# An antibody Fv against a DUF190 domain-containing protein

We start with an antibody Fv whose heavy and light chains sit together over a mostly helical patch of a DUF190 domain-containing protein.

Here is the target: MEVTVFLAVREDKGNEMIERLLKSGLASFAYLIHNVRAFHRGREEEGRSIMIFETDWILLGKCLTEVKKISKEVNILAILETRGIRFLRDTFGMR

And here is the starting design: VH: QVQLQESGPGLVAPSQSLSITCTVSGFSLTSFGVNWVRQPPGKGLEWLGMILLNGETYYNSALKSRLSISKDNSKSQVFLKMNSLHTDDTARYYCARLDQSEMDYWGQGTTVTVSS VL: DIVLTQSPASLSASVGETVTITCRASGNVYTVFAWYQQKQGKSPQLLVYYDDELADGVPSRFSGSGSGTQYSLKINSLQPDDFGSYYCQHYYSGRFTFGGGTKLEIK

Predicted structure:
């Protein structure tokens, strides 16, 4: 079961987190979106990025553990089953 | 209180099929997967397969042609079926809860003897 | 498929000794390891998950370590209750694999 994970992370740590997940084989792909405006309890927070990656549900706990070893400033925004994307790959030959 | 309990036939003749039921309590089959693992007498653990929370199944490649795993979420039951039994299939059969990458709770297991 | 080689297959040790059990996966396609203890006549119990995290209630004299394709379980200051069998397990691409096991016996 594939899942897509959306995290808010420190901008200065995002590349290290992605390298850790991809090199270890814990994630199949990752995106890092910089220059986001982040607000928490009415205050704008600086130095945040959105990290998006796909992994096996079985590996999800290990992924989050490895990310948190690099920085504990991690907010889980969403964890979504990737069923729709898998359907397109199987039905329309997309990879 | 998480519990798993296997129920199987005990003695089965060769060439017949094995059916084992794993009844779970203290958690939902829509939130956790379940593994099947066997252990022949005096030997090590062998992973047979699993069913994930969404109903996807995965099998040991050497046994895949003989195995079927299914579940009934509303009855809190997971089912193992193995066809074309050999005496080498004599083992203790376990079900274990899958919490992502770990098998954190195990049943007591049920012994199945394949003998003529 | 991945072959998981566990060593030693058997080990005799005395109470108070420190022992190490190793587990090696074939190839470079490893993602996560776990360790299980099985006492005589009992079901297996989880000891270590995510390579090196202790399961709840496991004494700190147990430790997991390693990376890539090679992992170890270390048991410091063996207690009488620690004797039994130990199994490593890895996961890759929809499949779990157990090591062959290590039988730890009192000397």
């Amino acid at each position: 079961m594939e899942v897509t994970v959306f995290l808010a992370v420190r901008e200065d740590k995002g590349n290290e987190m992605i390298e850790r997940l991809l090199k270890s084989g814990l994630a199949s792909f990752a995106y890092l979106i910089h220059n986001v405006r982040a607000f928490h309890r009415g205050r704008e927070e600086e130095g945040r990025s959105i990290m998006i990656f796909e992994t096996d549900w079985i590996l999800l706990g290990k992924c989050l553990t490895e990310v948190k070893k690099i920085s504990k400033e991690v907010n889980i925004l969403a964890i979504l089953e990737t069923r729709g994307i898998r359907f397109l790959r199987d039905t329309f030959g997309m990879r | 209180q998480v519990q798993l309990q296997e129920s199987g036939p005990g003695l089965v003749a060769p060439s017949q099929s094995l059916s084992i039921t794993c009844t779970v309590s203290g958690f939902s089959l829509t939130s956790f997967g379940v593994n099947w693992v066997r252990q022949p007498p005096g030997k090590g653990l062998e992973w047979l397969g699993m069913i994930l929370l969404n109903g996807e199944t995965y099998y040991n490649s050497a046994l895949k042609s003989r195995l079927s795993i299914s579940k009934d979420n509303s009855k809190s039951q997971v089912f193992l079926k193995m066809n074309s039994l050999h005496t080498d299939d004599t083992a203790r059969y376990y079900c274990a809860r899958l919490d992502q990458s770990e098998m954190d709770y195990w049943g007591q297991g049920t012994t199945v003897t394949v003998s003529s | 498929d991945i072959v998981l080689t566990q060593s030693p297959a058997s080990l005799s040790a005395s109470v108070g000794e420190t022992v190490t059990i190793t587990c090696r996966a074939s190839g470079n396609v490893y993602t996560v390891f776990a360790w299980y203890q099985q006492k005589q006549g009992k079901s297996p119990q989880l000891l270590v998950y995510y390579d090196d995290e202790l399961a709840d209630g496991v004494p700190s004299r147990f430790s997991g370590s390693g990376s890539g394709t090679q992992y170890s379980l270390k048991i410091n200051s063996l207690q009488p209750d620690d004797f039994g069998s130990y199994y490593c397990q890895h996961y890759y691409s929809g499949r779990f694999t157990f090591g062959g096991g290590t039988k730890l016996e009192i000397k």

The structures, and the effect of every substitution, are inferred by computation rather than measured. Numbering runs sequentially along each chain. I label binder residues heavy or light; the others belong to the target.

At the center, the target's Ile58 is surrounded by heavy Met50, Leu98, Gln100 and Ser101 and light Tyr91 and Phe96. On one side, heavy CDR2 covers Met1 and Trp57. On the other, the light chain meets Leu59 and Lys62. Each step modifies the best design so far, which I call the parent.

## The pocket around Ile58 and its rim

We first change heavy leucine 53 to lysine and heavy serine 101 to alanine. The leucine rests on Met1 and Trp57, while the serine touches Ile58 and shares a backbone hydrogen bond with it. If these substitutions were made, binding would probably be severely compromised. No reliable pose emerges. Alanine can still make backbone bonds, so I suspect the charge beside two hydrophobic side chains, though the effects aren't separated.

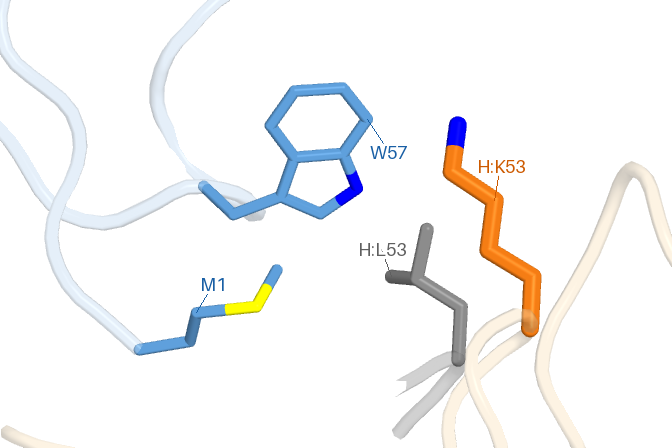
Heavy leucine 53 to lysine beside Met1 and Trp57, with the old side chain gray, the new one orange and target residues blue. Each close-up shows one of several predicted models, with close polar atoms joined by dashes; the text counts only contacts that most of the models share.

Next come heavy leucine 98 to serine, heavy serine 101 to tryptophan and light glycine 94 to serine. Both heavy residues contact Ile58, and the glycine grazes Asp56. If you make these changes, predicted binding goes down sharply. The binder has no dependable placement, perhaps because one pocket wall shrinks while another swells.

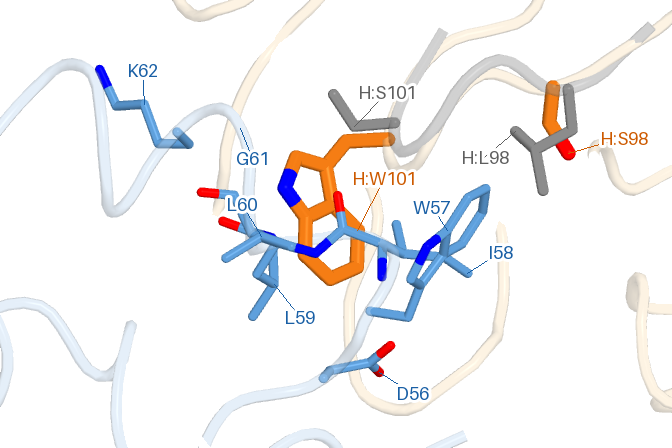
Heavy serine 101 to tryptophan and leucine 98 to serine, overlaid on the parent's pose near Asp56 through Lys62.

Now take heavy leucine 98 to phenylalanine, light tyrosine 91 to arginine and light phenylalanine 96 to leucine. All three originals touch Ile58; the tyrosine also lies against Leu59 and hydrogen-bonds to Asp56. So altered, the binder is expected to bind far less readily. Its position is uncertain, and reshaping so much of the pocket may spoil the fit.

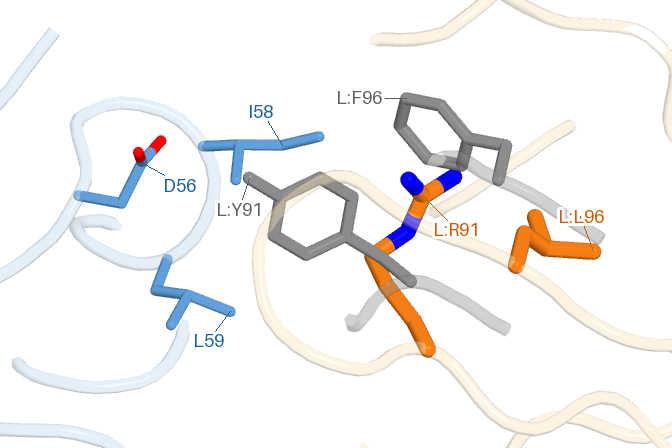
Light tyrosine 91 to arginine and phenylalanine 96 to leucine, with Asp56, Ile58 and Leu59.

Light phenylalanine 96 to leucine returns, now with heavy leucine 52 to histidine. The phenylalanine leans on Ile58, while heavy Leu52 only brushes it and Met1. The prediction here is much worse binding. No convincing complex forms, possibly because Ile58's surroundings become looser and more polar.

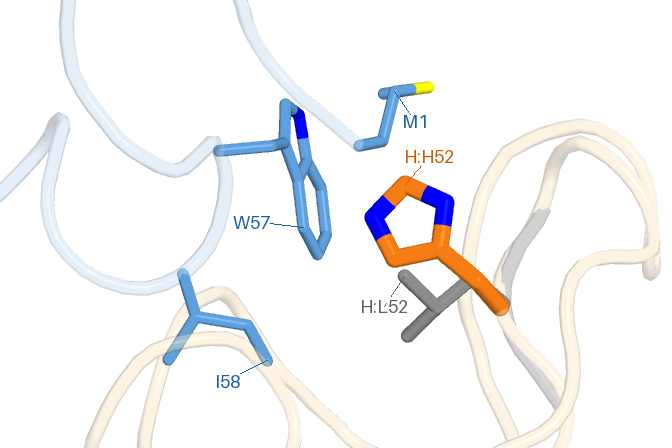
Heavy leucine 52 to histidine, overlaid on the parent's pose near Met1, Trp57 and Ile58.

What about heavy leucine 52 to tyrosine with light glycine 94 to tyrosine? The leucine skims Met1 and Ile58, and the glycine skims Asp56. If both were made, binding would probably be weakened. Heavy Tyr52 presses against Met1, Trp57 and Ile58, and light Tyr94 rests on Asp56 and hydrogen-bonds to Glu2 and Met1's backbone. But heavy Leu53 and Asn54 release Met1, and the asparagine loses its bond to Glu81. The rings seem to gain contacts at their neighbors' expense.

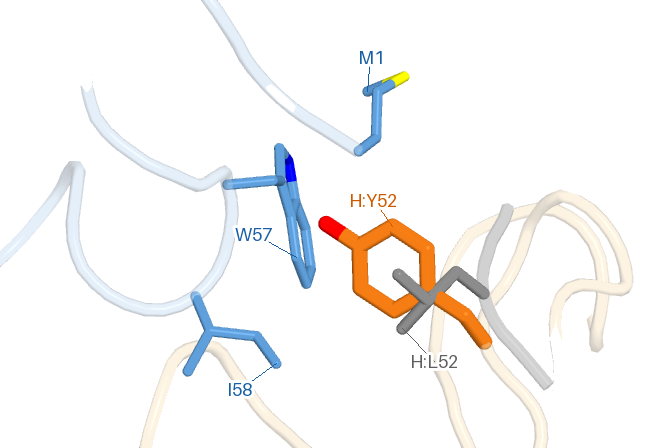
Heavy leucine 52 to tyrosine, with Met1, Trp57 and Ile58.

## The light chain along Asp56 to Lys62

Still on the starting design, we change heavy tyrosine 58 to phenylalanine, light tyrosine 50 to methionine and light phenylalanine 96 to proline. These respectively graze Met1, cover Gly61 and Lys62, and touch Ile58. If you make all three, modelled binding falls steeply. There is no trustworthy pose, but losing the light chain's flat aromatic surfaces is a plausible cause.

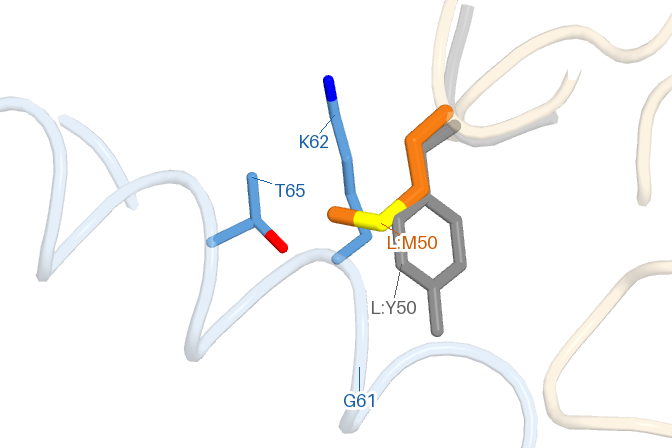
Light tyrosine 50 to methionine, overlaid on the parent's pose near Gly61, Lys62 and Thr65.

The next step pairs heavy leucine 52 to phenylalanine with light tyrosine 91 to arginine. The leucine hardly reaches Met1 and Ile58; the tyrosine spans Asp56, Ile58 and Leu59. The binder is now predicted to bind much less readily, and finds no clear position. Arginine could pair with Asp56, but probably replaces a ring poorly against hydrophobic side chains.

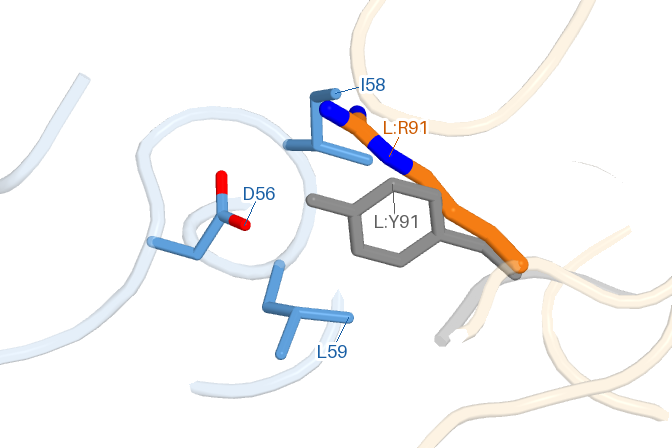
Light tyrosine 91 to arginine, overlaid on the parent's pose near Asp56, Ile58 and Leu59.

Consider light tyrosine 91 to tryptophan with light valine 32 to leucine. Both originals lie against Leu59. The computed verdict is far worse binding, with the pose unresolved. Both side chains grow, so crowding is a reasonable guess.

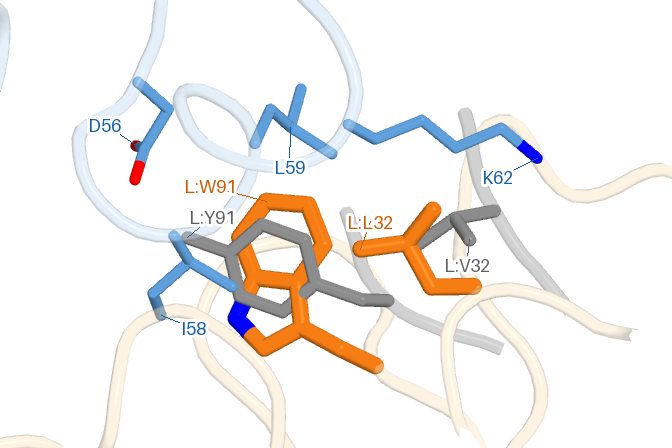
Light tyrosine 91 to tryptophan and valine 32 to leucine, with Asp56, Ile58, Leu59 and Lys62.

## The heavy loops around Met1 and Trp57

Now we change heavy leucine 53 to phenylalanine and heavy glutamate 102 to lysine. The leucine sits on Met1 and Trp57; the glutamate has no lasting target contact. If these were made, binding would probably be improved. Heavy Phe53 keeps the same partners and heavy Lys102 finds none, while heavy Asn54 loses Glu81 and heavy Glu56 its salt bridge to Arg86. A ring may suit methionine and tryptophan better, though the charge reversal could contribute indirectly. Both substitutions go into the new parent.

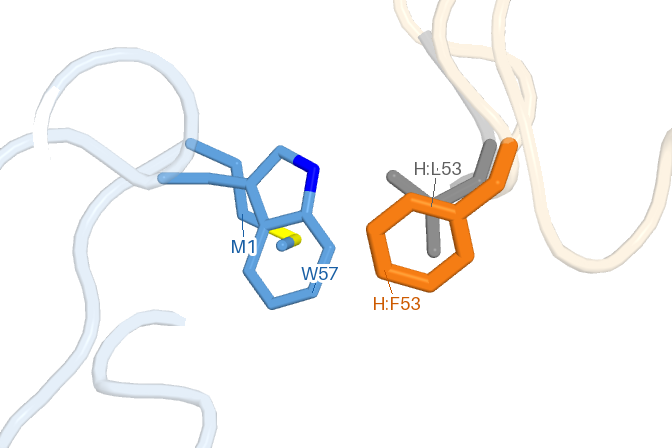
Heavy leucine 53 to phenylalanine, with Met1 and Trp57.

From there we try heavy tyrosine 58 to isoleucine and light tyrosine 50 to glutamine. In this parent, the former hydrogen-bonds to Met1's backbone, and the latter covers Gly61 and Lys62. If you make the pair, predicted binding goes down. The isoleucine loses contact, the glutamine keeps only Gly61, and heavy Glu56 and Ser101 lose their bonds to the target's backbone. The tyrosines may help hold neighboring residues in place.

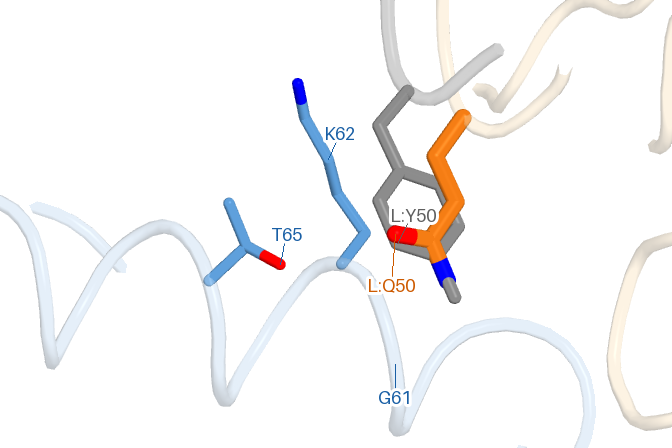
Light tyrosine 50 to glutamine, with Gly61, Lys62 and Thr65.

Next are heavy glutamate 56 to aspartate, heavy serine 101 to tyrosine and light tyrosine 50 to aspartate. The glutamate engages Met1 and Arg83, the serine Ile58's backbone, and the tyrosine Gly61 and Lys62. This binder is expected to bind less readily. Heavy Asp56 keeps the Arg83 salt bridge but sits near Glu81, which may repel it. The other new residues only graze the target, which probably costs something too.

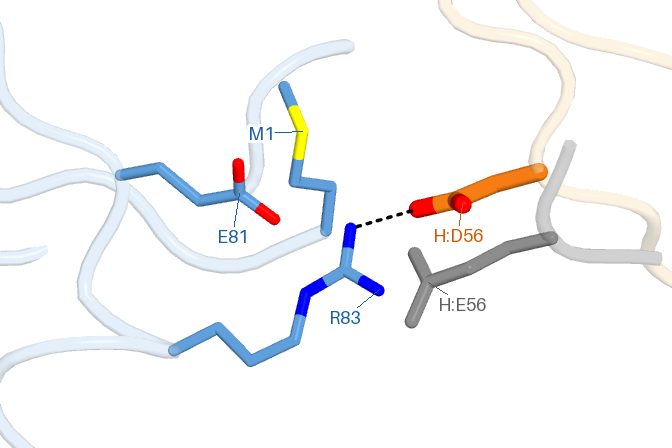
Heavy glutamate 56 to aspartate, with Met1, Glu81 and Arg83.

We move to heavy tyrosine 58 to arginine, light threonine 31 to serine and light phenylalanine 96 to glutamate. The originals respectively bond to Met1's backbone, touch Leu59 and brush Ile58. The prediction reads: worse binding. The arginine forms a salt bridge with the target's Asp56, but the serine and glutamate make no stable contact, and light Tyr91 stops resting on Asp56. Despite some new packing elsewhere, the losses apparently dominate.

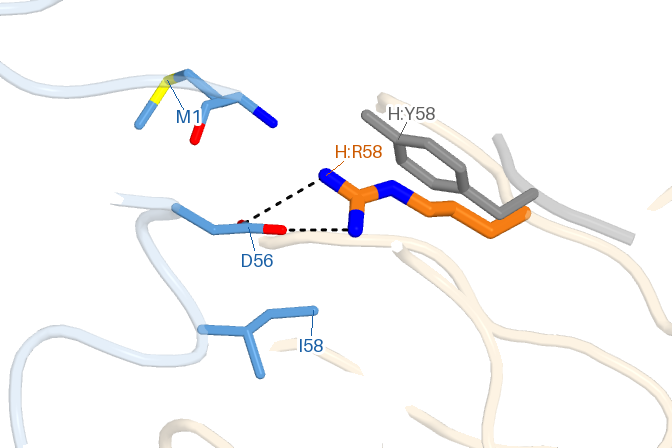
Heavy tyrosine 58 to arginine, with the target's Met1, Asp56 and Ile58.

Then come heavy serine 101 to threonine and light threonine 31 to valine. The serine bonds to Ile58's backbone, and light Thr31 touches Leu59. If these were made, binding would probably suffer. Heavy Thr101 leans on Ile58 without the hydrogen bond, and the valine loses Leu59. The extra methyl at heavy 101 may push the backbones apart.

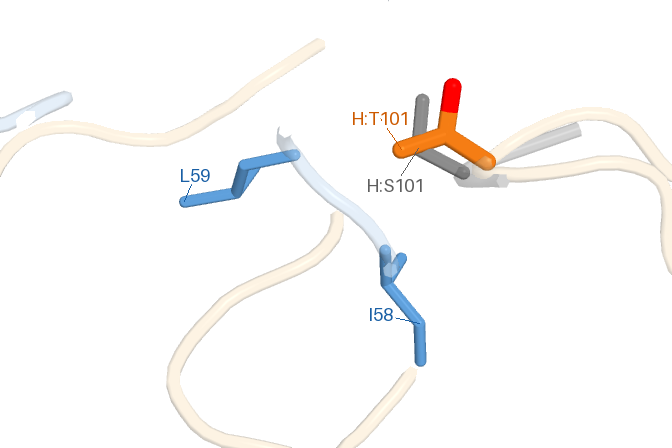
Heavy serine 101 to threonine, with Ile58 and Leu59.

Take heavy asparagine 54 to tyrosine and heavy glutamine 100 to valine. The asparagine touches Met1; the glutamine lies on Trp57 and hydrogen-bonds to Gly61's backbone. If you make both, computed binding drops dramatically. No credible pose remains. Valine lacks glutamine's reach and amide, which may matter, as may the tyrosine's bulk.

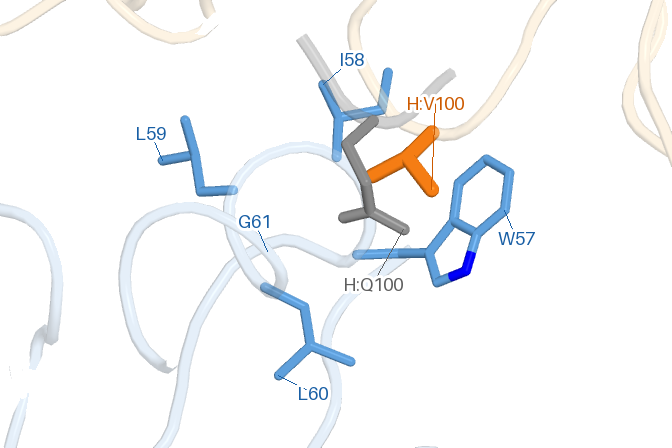
Heavy glutamine 100 to valine, with Trp57 through Gly61.

## The two flanks of the interface

This step combines heavy asparagine 54 to glutamine, light aspartate 51 to threonine and light glycine 94 to asparagine. The originals respectively touch Met1, form a salt bridge with Lys62 and graze Asp56. The binder is now modelled as binding far less readily. The glutamine keeps Met1 and the new asparagine makes only glancing contact, but the salt bridge disappears and heavy Glu56 and Tyr58 release Met1. The lost charge pair is a likely contributor.

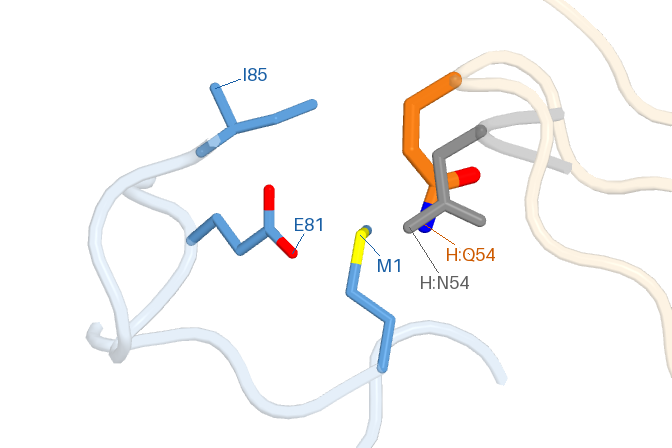
Heavy asparagine 54 to glutamine, with Met1, Glu81 and Ile85.

Within heavy CDR2, we change phenylalanine 53 to lysine, glutamate 56 to glycine and tyrosine 58 to methionine. All three contact Met1, with the phenylalanine also on Trp57 and the glutamate on Arg83. The forecast is much worse binding. The complex is poorly defined, plausibly because the loop gives up hydrophobic and polar contacts together.

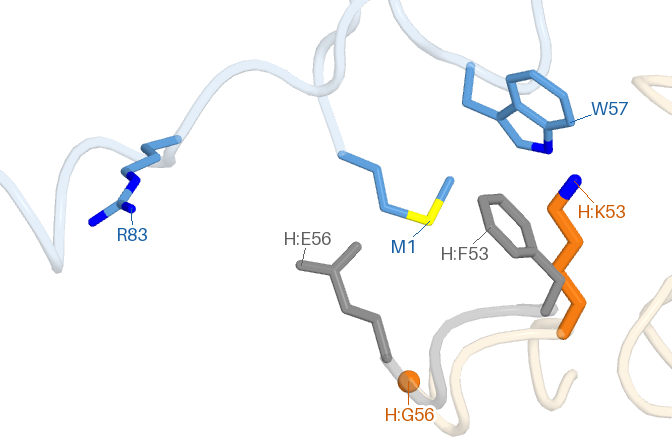
Heavy phenylalanine 53 to lysine and glutamate 56 to glycine, with Met1, Trp57 and Arg83.

On the light chain, we change phenylalanine 33 to methionine, serine 93 to lysine and arginine 95 to glutamine. None consistently touches the target. If these were made, binding would probably be strengthened. The replacements make no stable contact either, so direct interactions don't explain it. Light Tyr30 gains Leu59 and the backbone of light Thr31 bonds to Lys62, while heavy Asn54 and Glu56 leave Met1. Perhaps light CDR1 settles differently. All three substitutions join the parent.

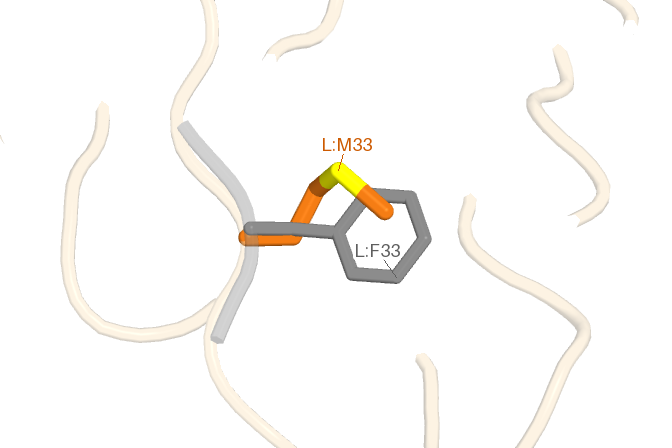
Light phenylalanine 33 to methionine, with no target residue near enough to draw.

Now try heavy phenylalanine 53 to serine, heavy tyrosine 58 to leucine and light threonine 31 to methionine. The phenylalanine covers Met1 and Trp57, the tyrosine bonds to Met1's backbone, and the threonine engages Ser24 and Lys62. If you make these changes, expected binding goes down. Light Met31 preserves its position's largely backbone-mediated contacts, while both heavy positions disengage, so the cost probably lies with them.

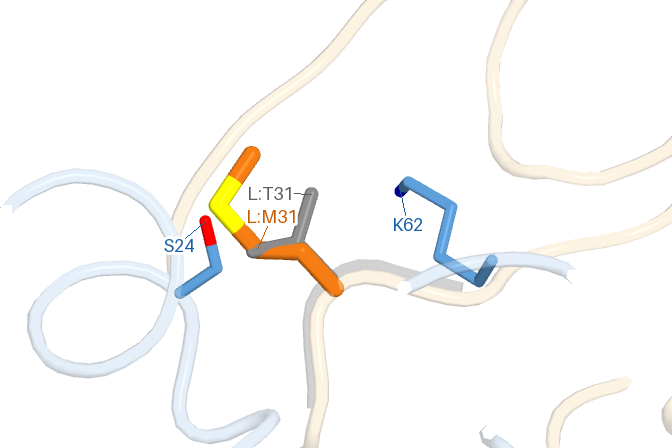
Light threonine 31 to methionine, with Ser24 and Lys62.

## The whole interface

The best design overall is this one: VH: QVQLQESGPGLVAPSQSLSITCTVSGFSLTSFGVNWVRQPPGKGLEWLGMILFNGETYYNSALKSRLSISKDNSKSQVFLKMNSLHTDDTARYYCARLDQSKMDYWGQGTTVTVSS VL: DIVLTQSPASLSASVGETVTITCRASGNVYTVMAWYQQKQGKSPQLLVYYDDELADGVPSRFSGSGSGTQYSLKINSLQPDDFGSYYCQHYYKGQFTFGGGTKLEIK

It carries heavy Phe53 and Lys102 with light Met33, Lys93 and Gln95. It is predicted to bind far better than the start, with moderate confidence in the modelled interface.

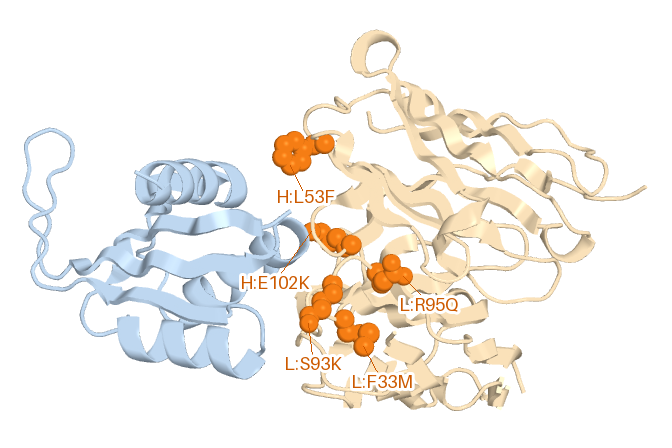
The final complex, with the target pale blue, the binder pale orange and side chains that differ from the start as orange spheres.

So what does this target want? Every step bundles substitutions, so lessons about single positions remain inferences. The predictions favor a snug hydrophobic center: heavy Met50 and Leu98 on Ile58, light Tyr30 and Val32 on Leu59, and light Tyr91 spanning both while bonding to Asp56. Alongside, they favor a long amide at heavy 100 and a small serine at heavy 101, both positions bonding to the target's backbone.

On the heavy flank, they favor aromatic Phe53 against the target's Met1 and Trp57, heavy Tyr58 bonding to Met1, and heavy Glu56 facing Arg83. On the light flank, they favor light Thr31's backbone against Ser24, light Tyr50 across Gly61 and Lys62, and acids at light 51 to 53 facing Lys62 and Lys69.

They disfavor lysine or serine at heavy 53, extra bulk at heavy 101, and replacing heavy Leu52 or light Tyr50, Asp51, Tyr91 or Phe96. Above all, they favor preserving the fit around Ile58 over adding contacts that displace existing ones.